How does a small helical protein settle onto a surface that is both oily and positively charged? That was the problem posed by the protein component of ribonuclease P from Clostridia, where lysines and arginines surround exposed phenylalanines and leucines. A script made substitutions in a 70-residue minibinder one at a time, each in the parent sequence, meaning the best design up to that point. All the structures and outcomes here were predicted by computer, and none was measured.

Target sequence: MVMKKTKMLKKNYEFKKVLTKGKCFSGKYIMAFIQKNNSKRLNFLGLAISTKVCKAVGRNRLKRLIRESYLLEESKIPEGYSIVFLWNKREKPENAYFKNIYDDVKKIFSKAELYSEKG

Starting binder: SAKELTEFAVEAFVEHMAERGEVSLETVMSLVIDMLNELGVEVTDELRQFIRDSAEEALREEAAARAARQ

The predicted pose of the binder on its target:
Amino acid sequence: MVMKKTKMLKKNYEFKKVLTKGKCFSGKYIMAFIQKNNSKRLNFLGLAISTKVCKAVGRNRLKRLIRESYLLEESKIPEGYSIVFLWNKREKPENAYFKNIYDDVKKIFSKAELYSEKG
Amino acid sequence: SAKELTEFAVEAFVEHMAERGEVSLETVMSLVIDMLNELGVEVTDELRQFIRDSAEEALREEAAARAARQ
Repeated sequence: MVMKKTKMLKKNYEFKKVLTKGKCFSGKYIMAFIQKNNSKRLNFLGLAISTKVCKAVGRNRLKRLIRESYLLEESKIPEGYSIVFLWNKREKPENAYFKNIYDDVKKIFSKAELYSEKG
Repeated sequence: SAKELTEFAVEAFVEHMAERGEVSLETVMSLVIDMLNELGVEVTDELRQFIRDSAEEALREEAAARAARQ
């Protein structure tokens, strides 16, 4: 799958802004900071998983699960949001599968009321 | 707490910057201090030292993780 309306967050200050001004919503395995941005046509996605969670290969697997879960929901949420996903340090990466990460993404977007504001 | 927020921010910034291939103590400190100021947290000399200590540890851990992959 290819993201159609989402770019990756690259600039440090943009990443900082989401963590500083965004609202935090949690699932079981992941949490997200979500902020409405100035771009009315694009979403921005950041993924940050602490090195204390697992080794690089494991972190890349977790990022892939989150990115793929986001892609399935991309068309169902509004444009103009910047989102940073992080791992819940209390959860073991071995317990993560696509289904439970996907459920968390949907739960987070529901808590953030993004499904009711598509348009 | 300020210290918990600092540790969270340091780890997030280090991971974000490491993925983009640009990690420095000064940049991490600047980003964390700016964030704390924006949230209304006073950055005392004691807190500034805590930020530095946390960032140095996170950078050492990132460097060790990178070395282990080689």

The first variant changed L to S at position 31, in the binder's second helix, where leucine rested against the target's N12 and K16. It was inferior by the score and was dropped. The binder could no longer be placed on the target with confidence, perhaps because serine is too short and polar to cover the surface that leucine had covered.

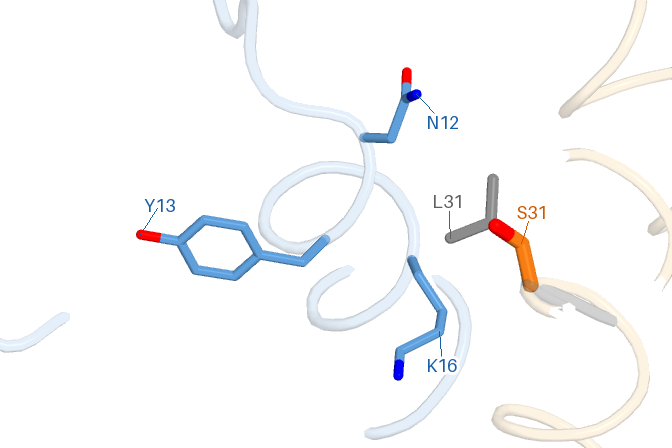
L to S at position 31, laid onto the parent's pose, with the old side chain gray, the new one orange and target residues N12, Y13 and K16 blue. Each close-up shows one of several predicted models, with close polar atoms joined by dashes; the text counts only contacts that most of the models share.

In the first helix, H to F at position 16 replaced a histidine that touched the target's K10, N12 and F15 and hydrogen-bonded to N12 and the K10 backbone. This variant was superior by the score and became the parent sequence. Phenylalanine gave up the hydrogen bonds but lay against target residues L9, K10, K11, N12 and F15. Broad contact with a nonpolar ring was probably worth more here than polar bonds that water could also supply.

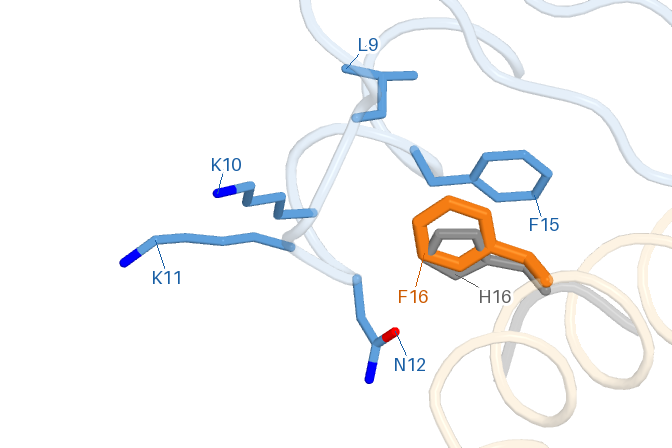
H to F at position 16, with target residues L9, K10, K11, N12 and F15.

Next came E to K at position 38, in the second helix. The glutamate formed a salt bridge with the target's K16 and leaned on its T20. The result was far inferior by the score, and no reliable arrangement of the complex emerged. Reversing the charge likely turned an attraction to that lysine into a repulsion.

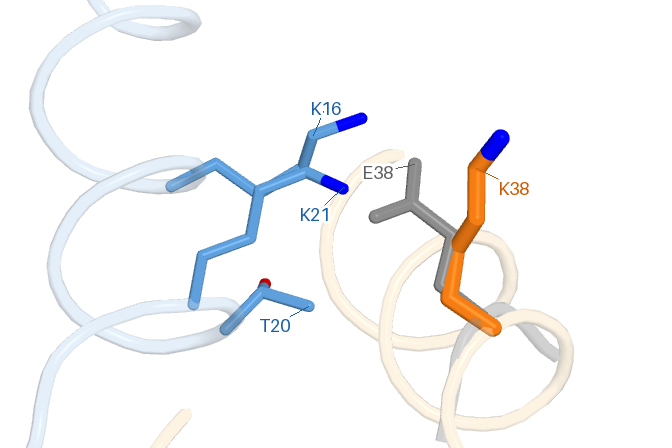
E to K at position 38, laid onto the parent's pose, with target residues K16, T20 and K21.

The substitution of F to M at position 8 removed a first-helix ring that sat against the target's strand residues F33 and L86. It proved superior by the score and was carried forward. Methionine kept both contacts, while the binder's E15 gained a hydrogen bond to the backbone of target I49 and contact with target R59. A flexible hydrophobic chain may have let the helix seat itself more comfortably than a rigid ring did.

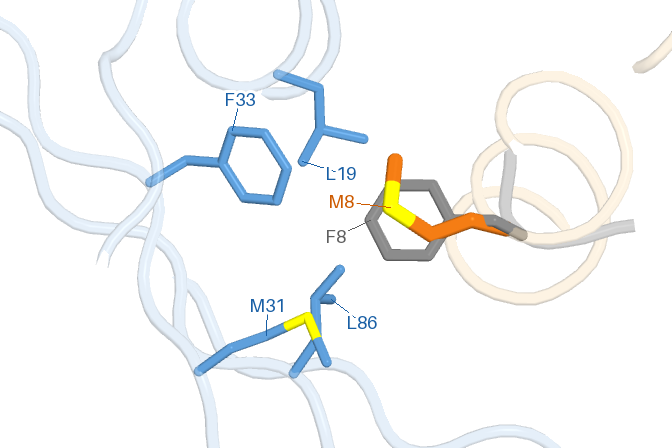
F to M at position 8, with target residues L19, M31, F33 and L86.

Farther along that helix, R to V at position 20 replaced an arginine that only grazed the target's L9 and K10. By the score, the variant was inferior. Valine made contact with target K10, but the binder's M17 lost its contact with target N12, and binder E15 lost its newly gained contacts while picking up target A48. Valine branches close to the backbone and suits helices poorly, which may have disturbed these neighbors.

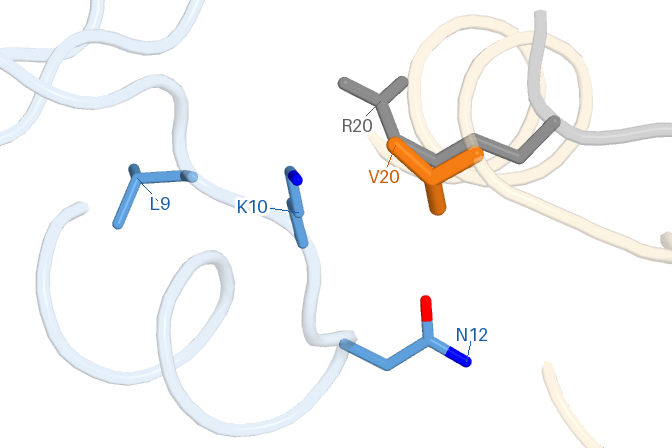
R to V at position 20, with target residues L9, K10 and N12.

In the second helix, D to V at position 34 took away an aspartate that lay against the target's K16 and formed a salt bridge with it. This was far inferior by the score. Valine only brushed target L19 and T20, the binder shifted, and its E11 lost a hydrogen bond to target S50 and a salt bridge to target K89. In this parent, the aspartate's charge pairing may have helped hold the binder in register.

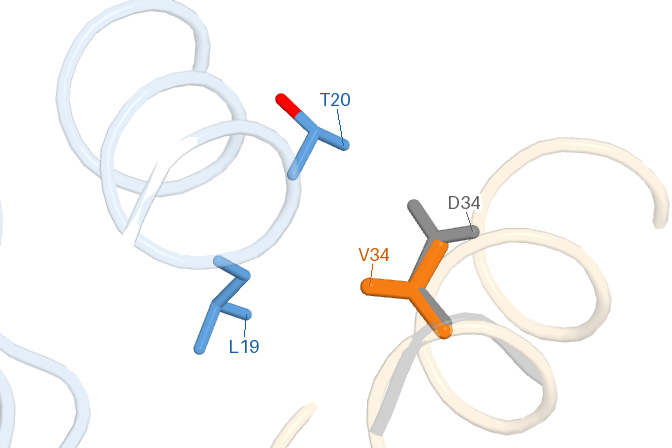
D to V at position 34, with the old binder laid onto the new pose beside target residues L19 and T20.

Another variant changed E to G at position 15. This first-helix glutamate formed salt bridges with the target's R59 and K63 and a hydrogen bond to its I49 backbone. The variant came out far inferior by the score. Glycine scarcely reached I49, and a new salt bridge from binder E7 to target K89 did not compensate. The lost polar contacts are the likely cause, though glycine also tends to loosen helices.

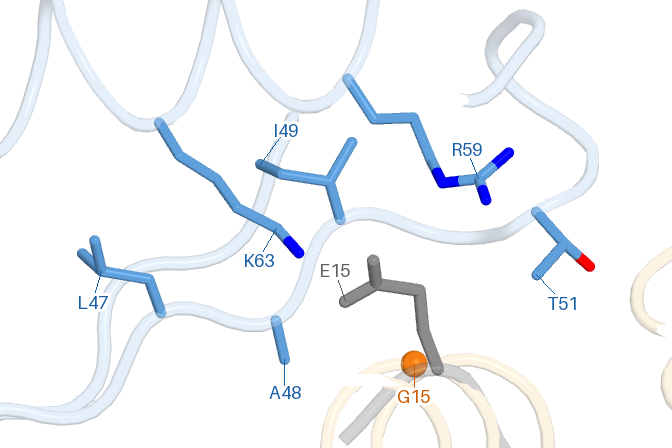
E to G at position 15, with target residues including I49, R59 and K63.

With D to R at position 34, the aspartate paired with the target's K16 gave way to a long, positive side chain. That substitution was far inferior by the score. Arginine hydrogen-bonded to the target backbone at L19, T20 and G22, but the binder moved, separating its M8 from target L86 and its A12 from target F15. The new bonds apparently could not repay the loss of the salt bridge and the hydrophobic contacts.

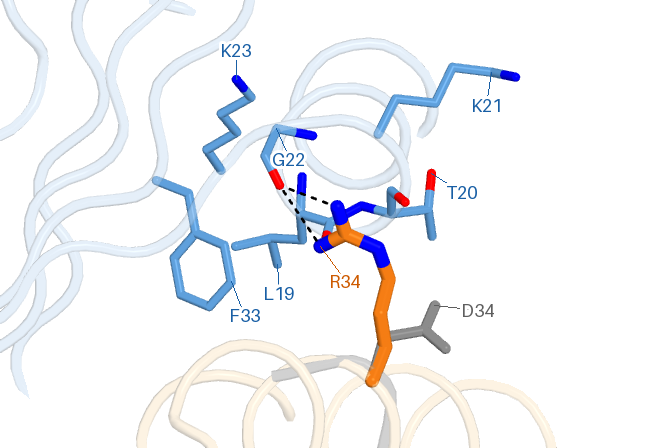
D to R at position 34, with the old binder laid onto the new pose near target residues L19, T20, K21 and G22.

The change of A to R at position 9 involved a first-helix alanine with no consistent target contact. The variant was superior by the score and became the new parent sequence. Arginine lay against target F33 and hydrogen-bonded to the backbone of target L19. Nearby, binder L5 also met F33, and binder E4 and E7 formed salt bridges with target R90 and K89, respectively, although binder E11 and E15 lost hydrogen bonds. The long side chain seems to have supplied an anchor that alanine could not reach.

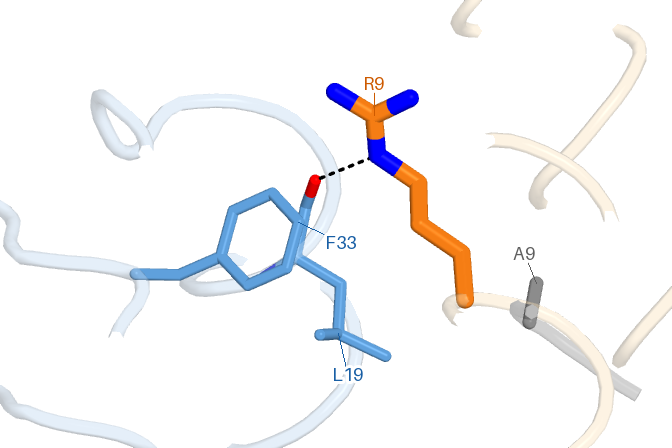
A to R at position 9, with target residues L19 and F33.

In the third helix, E to D at position 61 shortened a glutamate that touched the target's T51 and paired with its R59. The score was essentially unchanged, and the parent was kept. Aspartate preserved both contacts, suggesting that this spot tolerated a shorter reach.

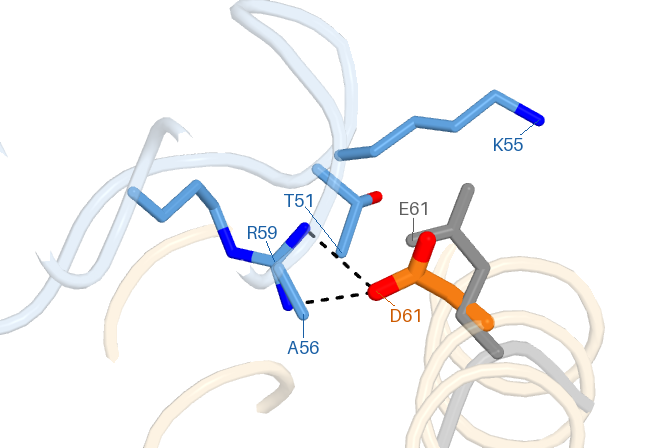
E to D at position 61, with target residues T51, K55, A56 and R59.

Then came D to K at position 34, where the aspartate now made only glancing contact with the target's K16. The variant was about level with the parent by the score and was not adopted. The new lysine sat near K16 despite their like charges. The contrast with valine and arginine may reflect the changed parent, in which this position no longer had a salt bridge to lose.

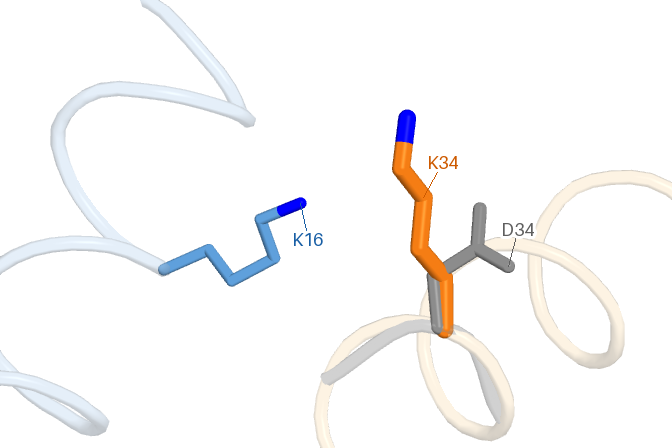
D to K at position 34, with target residue K16.

Changing R to Q at position 9 replaced the arginine that spanned the target's F33 and L19 backbone. By the score this was far inferior, and the prediction gave no trustworthy placement for the binder. Glutamine, like alanine, presumably lacked the reach to engage both partners, though the contacts do not explain why alanine had still allowed a defined complex.

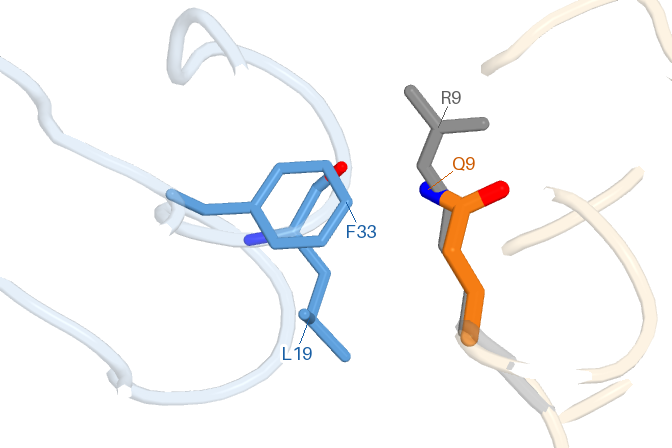
R to Q at position 9, laid onto the parent's pose, with target residues L19 and F33.

The substitution of E to M at position 11 removed a first-helix glutamate that touched the target's S50 and formed salt bridges with its K52 and K89. It made little difference to the score, so glutamate stayed. Methionine rested against S50 and K52, and binder M8 and E15 picked up contacts. The added packing may have offset the lost charge pairs.

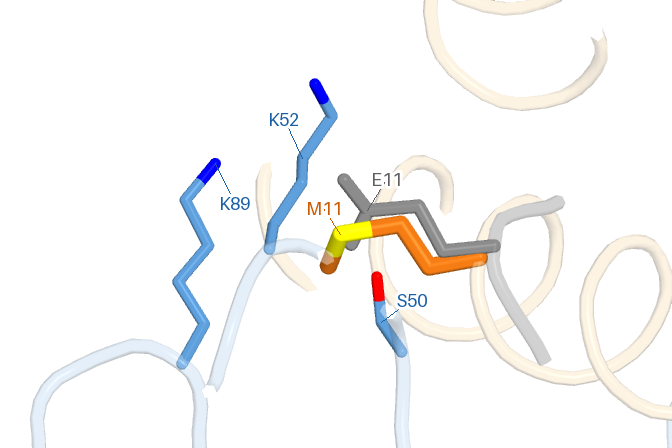
E to M at position 11, with target residues S50, K52 and K89.

Near the binder's amino terminus, E to D at position 4 shortened the partner of the target's R90. Variant and parent were comparable by the score, and the parent stood. Aspartate held the salt bridge and touched target K89, while binder E11 lost its pairing with that lysine. Either acid appeared to serve.

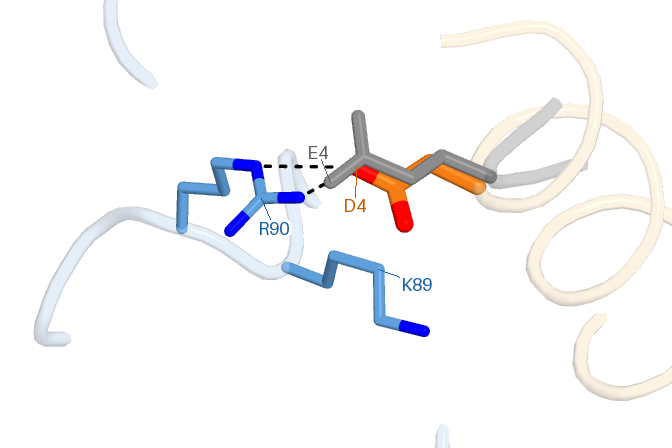
E to D at position 4, with target residues K89 and R90.

In the middle of the first helix, F to R at position 13 replaced a ring nestled among the target's N12, F15, K16 and L19. The variant was far inferior by the score, and its position on the target became uncertain. Arginine probably brought a charge into a largely nonpolar patch, next to a lysine that would repel it.

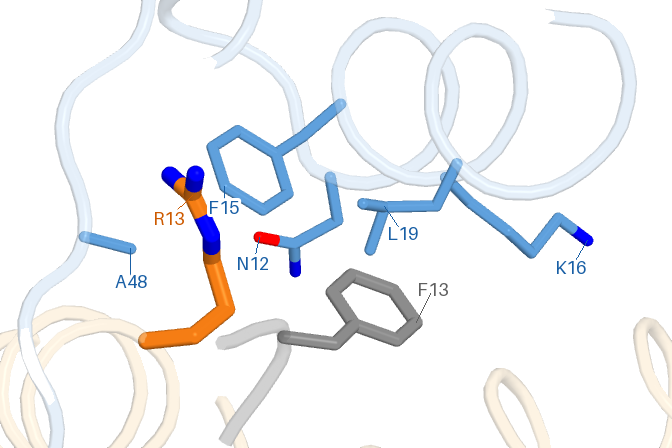
F to R at position 13, laid onto the parent's pose, with target residues including N12, F15, K16 and L19.

With E to Q at position 61, the glutamate that contacted the target's T51 and R59 lost its charge. The score stayed about the same, and the substitution was not kept. Glutamine still touched T51 and hydrogen-bonded to its backbone and to R59, so neutral polar bonds apparently stood in for the salt bridge.

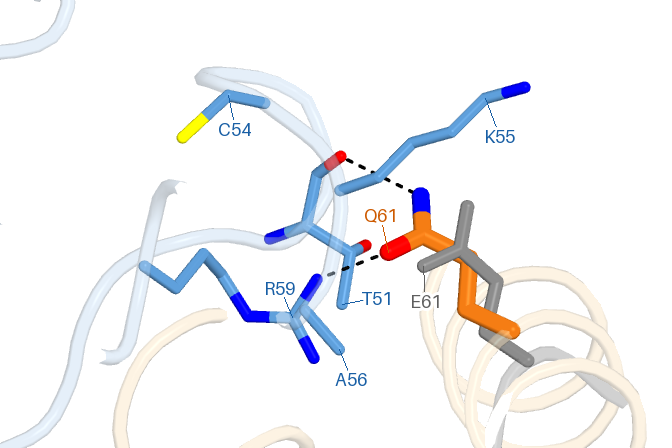
E to Q at position 61, with target residues including T51 and R59.

The best design overall combined H to F at position 16, F to M at position 8 and A to R at position 9. It was far superior to the starting binder by the score, and its interface was predicted with confidence.

Final binder: SAKELTEMRVEAFVEFMAERGEVSLETVMSLVIDMLNELGVEVTDELRQFIRDSAEEALREEAAARAARQ

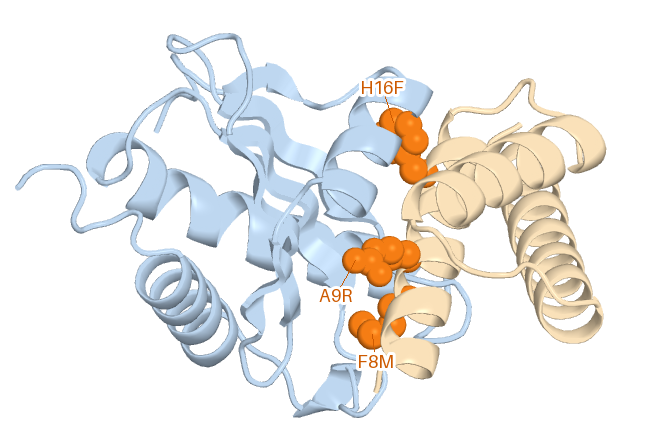
The whole final complex, with the target pale blue, the binder pale orange and the side chains that differ from the start shown as orange spheres.

For this target, the predictions favored a first helix with a hydrophobic face: phenylalanines at binder positions 13 and 16 around the target's F15, and a flexible methionine at position 8 facing its strands. They also favored arginine at position 9, long enough to reach both target F33 and the L19 backbone, and leucine over serine at position 31. Around that center, they favored glutamates at binder positions 15 and 38, paired with the target's R59 and K16, respectively.

Binder positions 4, 11 and 61 tolerated the alternatives tried, while aspartate at position 34 seemed to matter only while it held a salt bridge. The predictions argued against positive charge at positions 13 and 38, glycine at 15, valine at 20 and shorter side chains at 9. On this basic surface, an added positive residue was favored only where it found both a backbone partner and a nonpolar surface to lie on.